The target is a three-helix bundle dimerization domain-containing protein from the Terrabacteria group. Its site is a mostly helical surface that combines acidic side chains, a short loop and an exposed tryptophan.

Target sequence: MTAESTASNHVLMPSSDEIRRLEELPDRLAQRFPAISTWTITTIVHEVHHGFDGRPVREFVPLLVERVAARQLVSAVR

The binder is an antibody Fv, which starts as: VH: QVQLVQSGAEVKKPGASVKVSCKAFGYTFTSSFIHWVRQAPGQGLEWVGWIYRSGRETRYAQKFQGRVTMTRDTSISTAYMELSRLRSDDTAVYYCARGLWGDFAALASWGQGTMVTVSS VL: DIQMTQSPSSVSASVGDRVTIACQASQYISNKLNWYQQRPGKAPQLLIYKASYLASGVPSRFSGSGSGTDFTLTINSLQPEDFATYYCQQYSEEFSTFGGGTKLEIK

Backbone model:
């Protein structure tokens, strides 16, 4: 049995392409928010990403995560 | 599957430095954080620190501040930990490890360990 | 610094027994606690992350519970391969700390 038909586990393991795009996101956000540690930025990115668990359309999840995480980081520096 | 392969055992004198390498295979070296953990013979695990994937940010446990330097070379998928001014109580196995996407401190992949022996 | 106190330091049990190992943080860490198994001469292996999530490939006889400061690892129906040392790890801040370990010996 292949894992793709029974492993629709949006919570634990997003697609490899989704993961790759999300892994690059803290690098970009760190450039915009140099006073915030990469640990904190990565934590926020992960928490925001978790909020999209179970969403059926996944193509734009990394873009939406970036947008929401950036908004939270703007609020954190105010 | 990610495989982490570390450099071989080292024997050093007090006052010397050691540099341990950790090379990733079977997955791009894009994990957010690489952690280093050591274990003295017969003792527990001790967190040394982490280096972020860009190589520009590190965190070290307070007891290692000023003596440890972590670096990485992404072109060869390798991370390094250098410990200076060695003393006998630095004798330990040094592990590199990397975490899960969803919990980057949950160390799911470990190197085989590098024994560093510091003796006069 | 967050201190992690693990108890007991060692335990002897028989195959088939239920074993519980405790870990206490010196301050609130939410669910930011992981459990590791280390067999003699081997690197540690992740068992549990976020206090209660089973890592991939880990048998269902392992479970984790707790939040805040008090955490437990439970092994149901102990097997011979479970002879090992177990460590908890906190990561609630940018710095991580391991507990002192619990050595599980099979009678």
């Amino acid at each position: 049995m292949t894992a793709e038909s029974t492993a629709s586990n949006h919570v634990l393991m997003p697609s490899s392409d989704e993961i790759r795009r999300l892994e690059e996101l803290p690098d970009r956000l760190a450039q915009r928010f140099p006073a915030i540690s990469t640990w904190t930025i990565t934590t926020i990115v992960h928490e925001v990403h978790h909020g999209f668990d179970g969403r059926p359309v996944r193509e734009f999840v990394p873009l939406l995560v970036e947008r929401v995480a950036a908004r939270q980081l703007v609020s954190a520096v105010r | 599957q990610v495989q982490l392969v570390q450099s071989g055992a080292e024997v050093k004198k007090p006052g010397a430095s050691v540099k341990v390498s950790c090379k990733a295979f079977g997955y791009t070296f894009t994990s957010s954080f690489i952690h280093w953990v050591r274990q003295a013979p017969g003792q527990g695990l001790e967190w040394v620190g982490w280096i972020y994937r860009s190589g520009r940010e590190t965190r070290y446990a307070q007891k290692f501040q000023g003596r440890v330097t972590m670096t990485r070379d992404t072109s060869i998928s390798t991370a390094y930990m250098e410990l200076s001014r060695l003393r006998s109580d630095d004798t330990a196995v040094y592990y590199c490890a990397r975490g899960l996407w969803g919990d980057f401190a949950a160390l799911a992949s470990w190197g085989q360990g590098t024994m560093v022996t510091v003796s006069s | 610094d967050i201190q992690m106190t693990q108890s007991p330091s060692s335990v002897s049990a028989s195959v088939g027994d239920r074993v519980t190992i405790a870990c206490q943080a010196s301050q609130y860490i939410s669910n930011k606690l992981n459990w590791y198994q280390q067999r003699p001469g081997k690197a540690p292996q992740l068992l549990i992350y976020k206090a209660s999530y089973l890592a991939s490939g880990v048998p269902s006889r392992f479970s984790g519970s707790g939040s805040g400061t008090d955490f437990t690892l439970t092994i149901n129906s102990l097997q011979p391969e479970d002879f090992a040392t177990y460590y908890c790890q906190q990561y609630s801040e940018e710095f991580s700390t391991f507990g002192g370990g619990t050595k599980l010996e099979i009678k």

Binder residues carry HC (heavy chain) or LC (light chain) and are numbered sequentially along each chain; unprefixed residues are the target's. Every structure and binding outcome here is computed, not measured. Each step mutates the incumbent, the best design so far.

## Step 1

Q: HC F33 rests against T38, W39 and T42, while LC Y53 has no stable contact. What is the expected effect of HC F33->L with LC Y53->L?

A: Binding is expected to diminish. HC L33 reaches only W39, and HC Y52 loses a hydrogen bond to D27. Leucine probably covers this patch less well than a ring, though neither mutation is isolated.

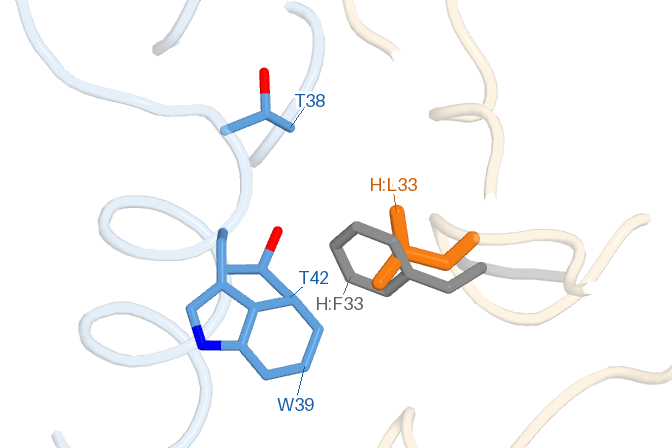
HC F33->L beside T38, W39 and T42, with the old side chain gray, the new one orange and target residues blue. These views use one predicted model apiece and draw its polar contacts as dashes; the description keeps to bonds found in a majority of the models.

## Step 2

Q: HC Y27 grazes I19 and E23. How would you characterise the outcome of HC Y27->R?

A: Predicted binding is essentially unchanged. Arginine finds no lasting partner, suggesting that the tyrosine's contacts matter little. A tie leaves the incumbent in place.

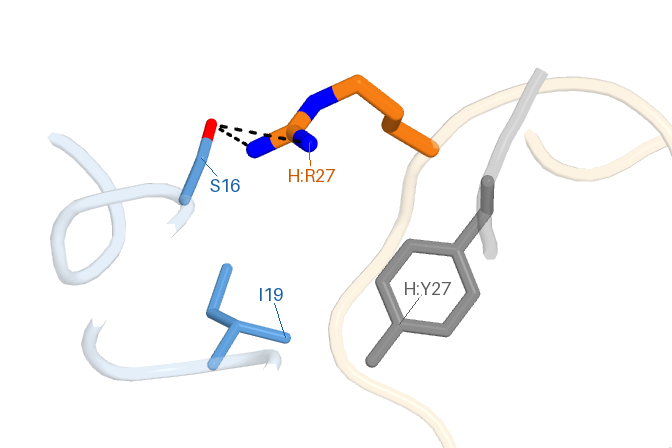
HC Y27->R near S16 and I19, with the old binder overlaid on the new pose.

## Step 3

Q: HC Y52 hydrogen-bonds to D27 and touches T38; HC E57 hydrogen-bonds to T38 and touches S37. What is the verdict on HC Y52->H with HC E57->N?

A: Unfavorable: much weaker predicted binding. No reliable pose emerges, so the new contacts are unknown. Disturbing two neighboring sets of hydrogen bonds may be the cause.

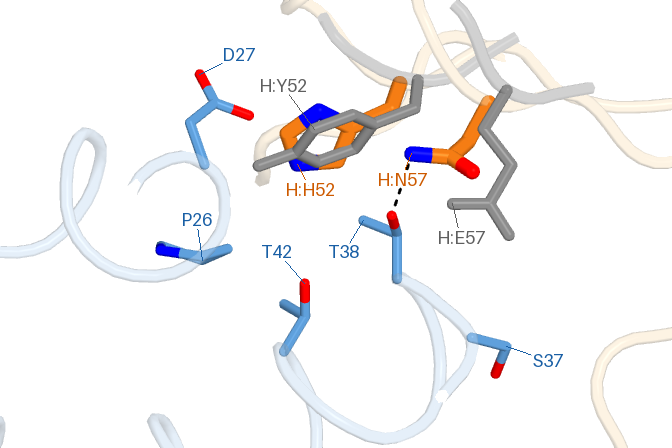
HC Y52->H and HC E57->N near D27, S37 and T38.

## Step 4

Q: HC E57 bonds to T38, and the HC G102 backbone to H46. Is the variant with HC E57->L and HC G102->R stronger or weaker than the incumbent?

A: Weaker, by prediction, and its pose is uncertain. Leucine's side chain cannot hydrogen-bond and arginine adds bulk, so either could contribute.

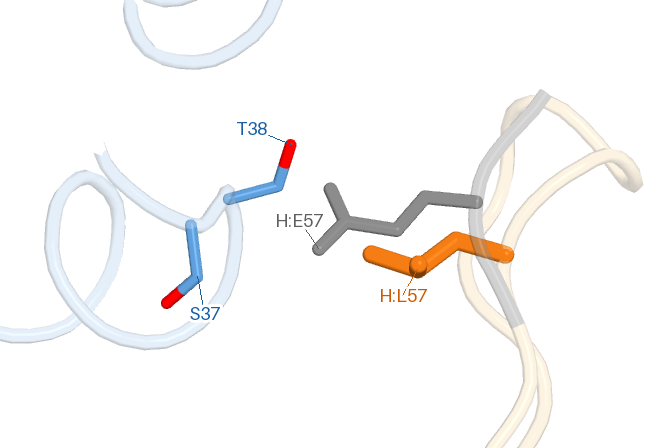
HC E57->L beside S37 and T38.

## Step 5

Q: HC E57 bonds to both the backbone and side chain of T38. What should HC E57->T alone do?

A: It is expected to diminish binding. Threonine keeps the side-chain bond but misses the backbone, and HC Y52 loses its hold on D27. The disturbance seems to spread along the binder's CDR-H2 loop.

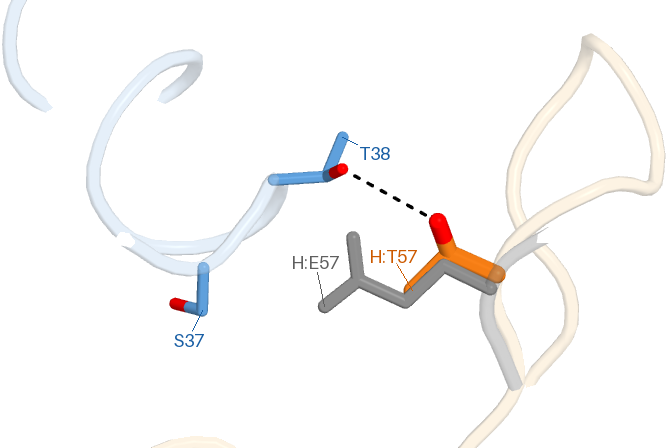
HC E57->T beside S37 and T38.

## Step 6

Q: HC E57 holds T38, while HC F104 lies against W39, T42 and T43. How does HC E57->N with HC F104->M fare?

A: Modelled binding is about unchanged. Asparagine touches T38 without hydrogen bonds, while flexible methionine keeps the ring's partners and adds H46. A gain may offset a loss. This tolerance also hints that HC Y52->H contributes to the drop in step 3.

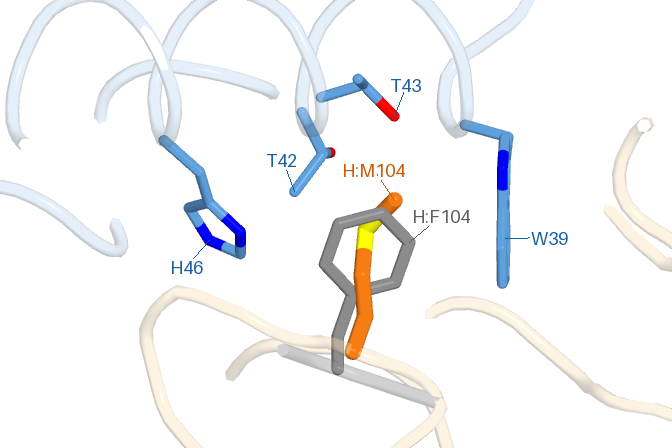
HC F104->M among W39, T42, T43 and H46.

## Step 7

Q: HC Y27 sits at the fringe of I19 and E23. What is the verdict on HC Y27->H?

A: Indifferent: no real predicted change. Histidine, like arginine, makes no persistent contact, so this position appears peripheral.

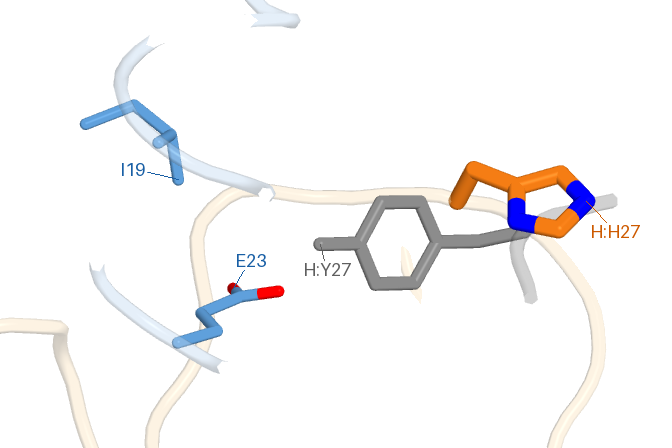
HC Y27->H near I19 and E23.

## Step 8

Q: HC F33 covers T38, W39 and T42, and LC Y91 brushes W39. Does HC F33->Y with LC Y91->L make a stronger or weaker binder?

A: Neither; it is predicted to be about on par. The new tyrosine packs against W39 and T42 and hydrogen-bonds to T38 and the W39 backbone. LC L91 settles against W39 as HC H35 loses it. Keeping the ring may explain the contrast with step 1.

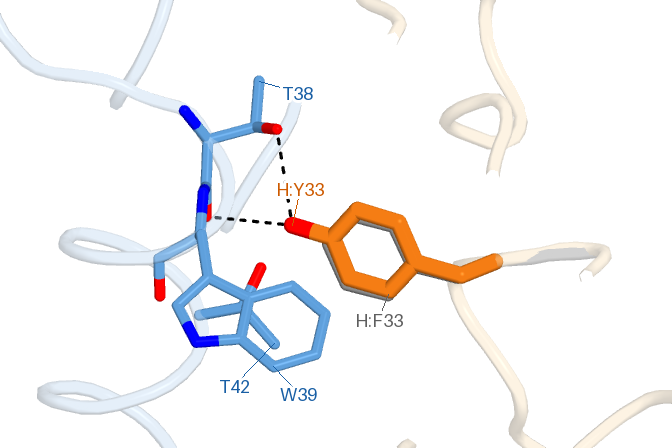
HC F33->Y beside T38, W39 and T42.

## Step 9

Q: HC E57 touches S37 and hydrogen-bonds to T38. What effect do you expect from HC E57->D?

A: It is expected to enhance binding, and this design becomes the incumbent. Aspartate gives up S37 but keeps the backbone and side-chain bonds to T38. One carbon shorter, it may hold the same carboxylate with less flexibility to lose on binding.

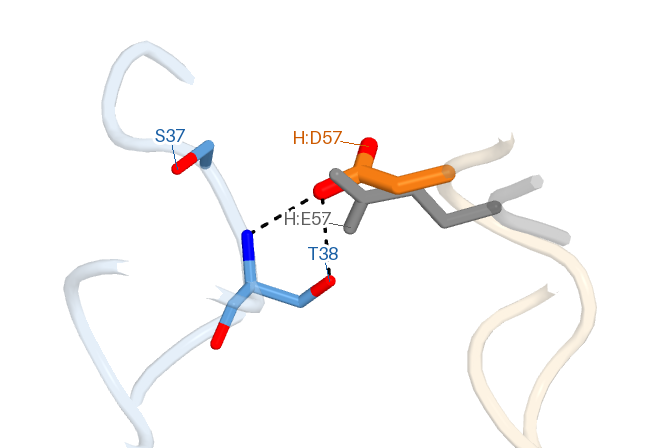
HC E57->D beside S37 and T38.

## Step 10

Q: HC R53 forms a salt bridge with D27. How would you describe the outcome of HC R53->P?

A: Predicted binding is severely impaired. Proline makes no stable contact, the pose shifts, and HC Y52 loses contacts with D27. Removing the charge and constraining the backbone probably both hurt.

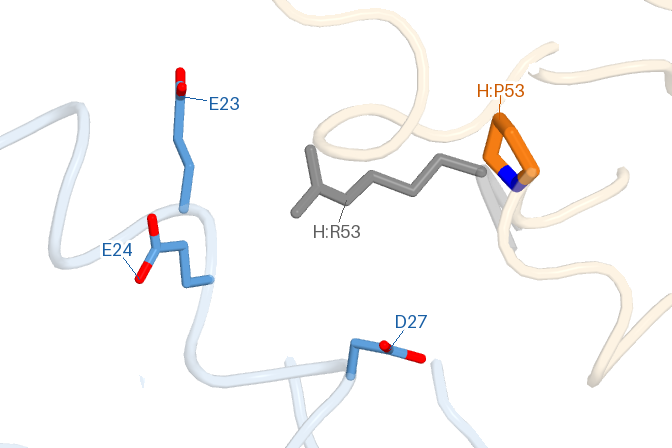
HC R53->P near E23, E24 and D27.

## Step 11

Q: In the incumbent, HC G102 only skims H46, and LC E93 has no regular partner. What is the verdict on HC G102->E with LC E93->T?

A: Favorable: stronger predicted binding, and both mutations carry forward. HC E102 has no stable contact and LC T93 just brushes W39. Elsewhere, HC A105 regains packing against W39 and HC W101 loses V45. These contacts do not clearly explain the gain or credit either mutation.

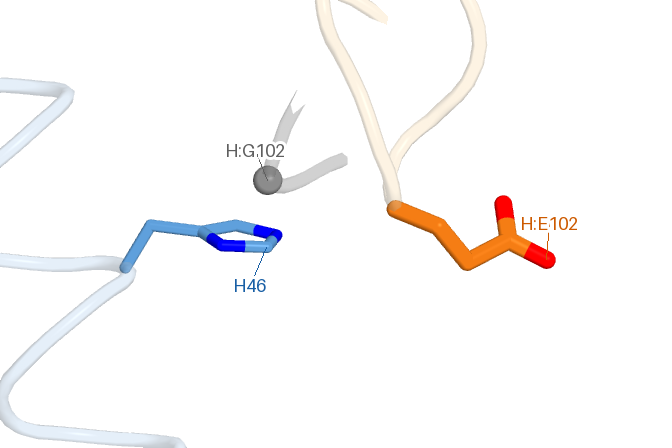
HC G102->E near H46.

## Step 12

Q: HC D57 hydrogen-bonds to T38. Is the reversion HC D57->E stronger or weaker than the new incumbent?

A: Weaker, as modelled. Glutamate holds T38 and touches S37 again, but HC R56 loses its bonds to the backbone of A30 and I36. The longer acid seems to unsettle its neighbor.

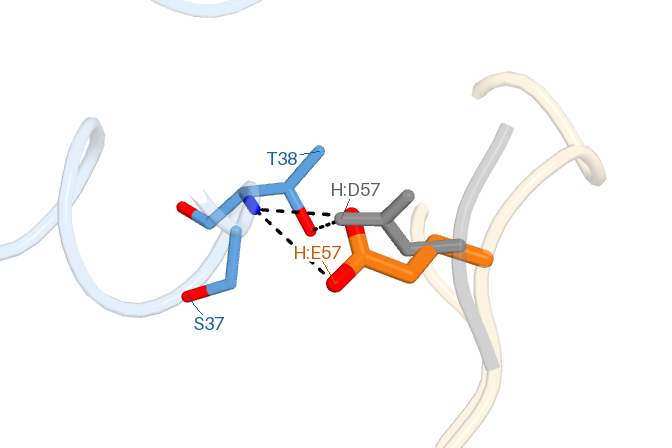
HC D57->E beside S37 and T38.

## Step 13

Q: HC D57 grips T38, whereas LC S96 has no lasting contact. What should HC D57->E with LC S96->A do?

A: The pair is expected to diminish binding. Alanine finds no partner, and although HC W101 gains a hydrogen bond to H49, HC R56 again releases A30 and I36. Step 12 points to the glutamate.

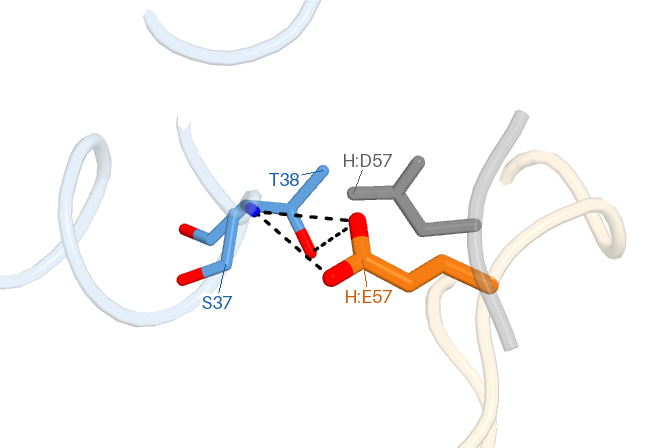
HC D57->E with S37 and T38.

## Step 14

Q: HC R53 bonds to the E23 backbone and pairs with D27; HC D57 holds T38. How does HC R53->P with HC D57->E fare?

A: Computed binding is impaired. Glutamate keeps T38, but proline loses both of arginine's partners and the binder shifts. HC S54 now bonds to D27 and HC R98 forms a salt bridge with E23, perhaps cushioning two individually unfavorable mutations.

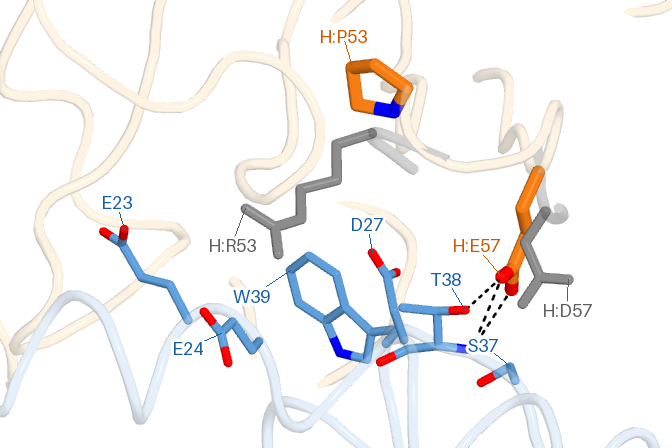
HC R53->P and HC D57->E near E23, D27, S37 and T38.

## Step 15

Q: HC D57 bonds to T38, and LC Y53 has no consistent partner. What is the verdict on HC D57->E with LC Y53->S?

A: Unfavorable: weaker predicted binding. Serine adds no contact, and HC R56 loses A30 and I36 as before, so glutamate is again the likely cause.

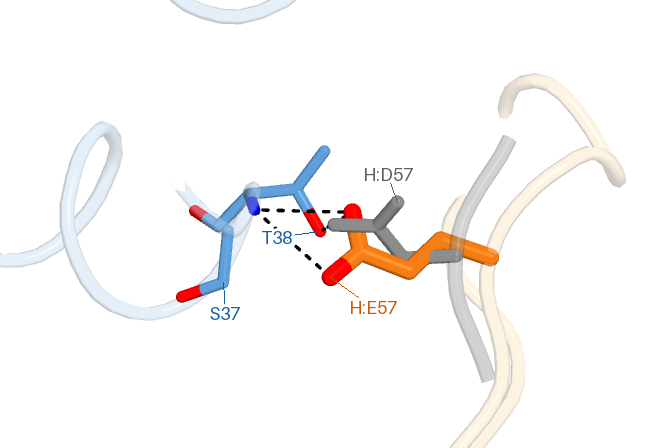
HC D57->E next to S37 and T38.

## Step 16

Q: HC G55 makes no stable target contact. Is the HC G55->N variant stronger or weaker than the incumbent?

A: Far weaker, by prediction. Asparagine also lacks a partner, but HC Y52 loses its hydrogen bonds to D27 and HC F33 leaves T38. A new salt bridge from LC K32 to E47 does not compensate. Glycine probably permits a tight turn that positions the surrounding loop.

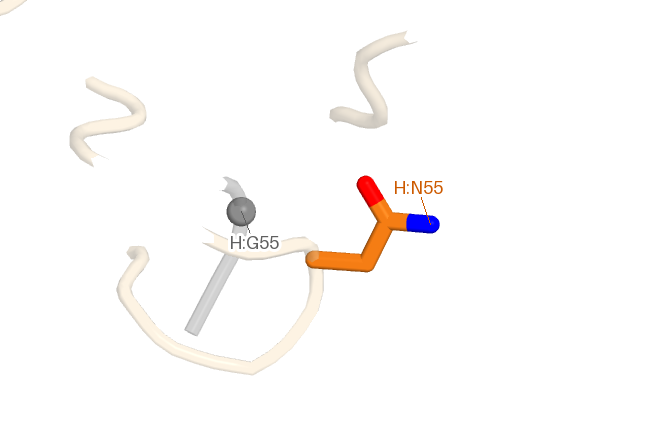
HC G55->N, with the old binder overlaid on the new pose and no target residue close enough to draw.

## Step 17

Q: Neither HC G55 nor HC L107 steadily touches the target. What is the expected effect of HC G55->N with HC L107->M?

A: Binding is expected to diminish sharply. Neither new side chain engages the target, and the bonds between HC Y52 and D27 vanish again, consistent with the loop needing glycine.

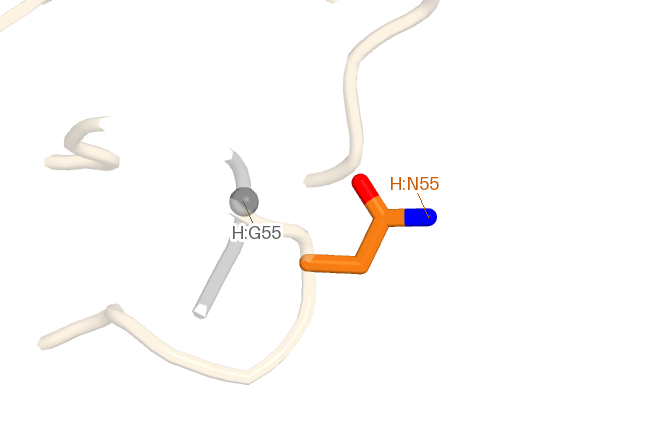
HC G55->N, with the old binder laid onto the new pose and no target residue in range.

## Step 18

Q: HC L107 has no regular contact, and LC Y91 grazes W39. Does HC L107->M with LC Y91->M make a stronger or weaker binder?

A: Neither; predicted binding is about level with the incumbent. HC M107 stays unengaged, while LC M91 packs against W39. As in step 8, closer contact there brings no evident benefit.

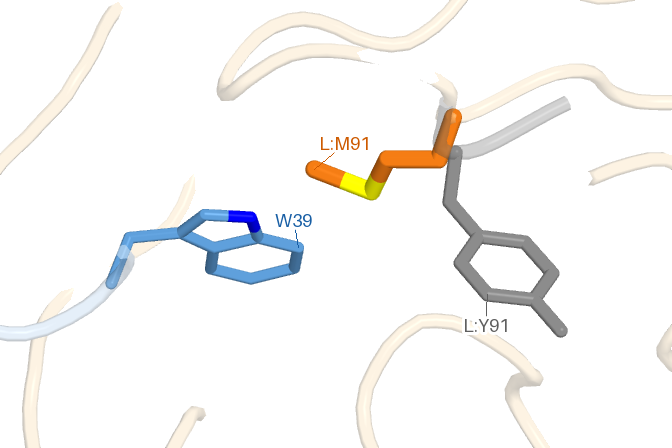
LC Y91->M beside W39.

## What the target wants

The best design comes from step 11 and carries HC E57->D, HC G102->E and LC E93->T. It is predicted to bind far better than the start, with moderate confidence in its modelled interface.

Final sequence: VH: QVQLVQSGAEVKKPGASVKVSCKAFGYTFTSSFIHWVRQAPGQGLEWVGWIYRSGRDTRYAQKFQGRVTMTRDTSISTAYMELSRLRSDDTAVYYCARGLWEDFAALASWGQGTMVTVSS VL: DIQMTQSPSSVSASVGDRVTIACQASQYISNKLNWYQQRPGKAPQLLIYKASYLASGVPSRFSGSGSGTDFTLTINSLQPEDFATYYCQQYSTEFSTFGGGTKLEIK

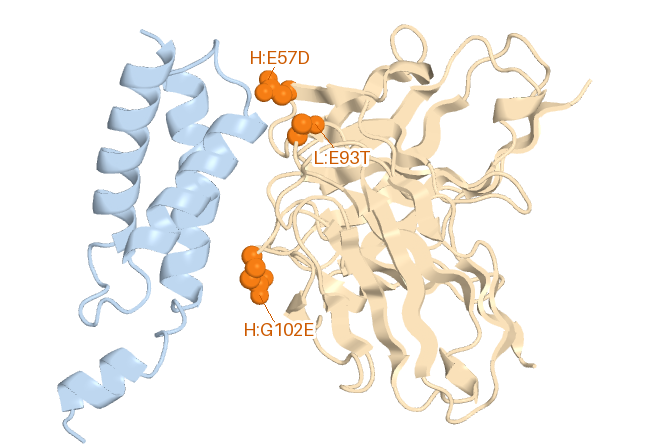
The final complex, with the target pale blue, the binder pale orange and the mutated side chains as orange spheres.

The predictions favor a largely aromatic cradle around W39, formed by HC F33, HC H35, HC W50, HC F104 and HC A105, with LC E94 alongside bonding to S37. HC W101 covers I19, L22, E23 and H46. Within paired mutations, tyrosine is tolerated at HC 33 and methionine at HC 104. HC E102 and LC T93 are favored together, for unclear reasons.

They also favor a precisely shaped polar CDR-H2: tyrosine at HC 52 and arginine at HC 53 to engage D27, glycine at HC 55, arginine at HC 56 to reach the target backbone at A30, F33 and I36, and a short acid at HC 57 for T38.

They argue against proline at HC 53, asparagine at HC 55, glutamate or threonine in place of HC D57, and probably leucine at HC 33. A residue with no target contact is not necessarily free to change, because it may position those that have one.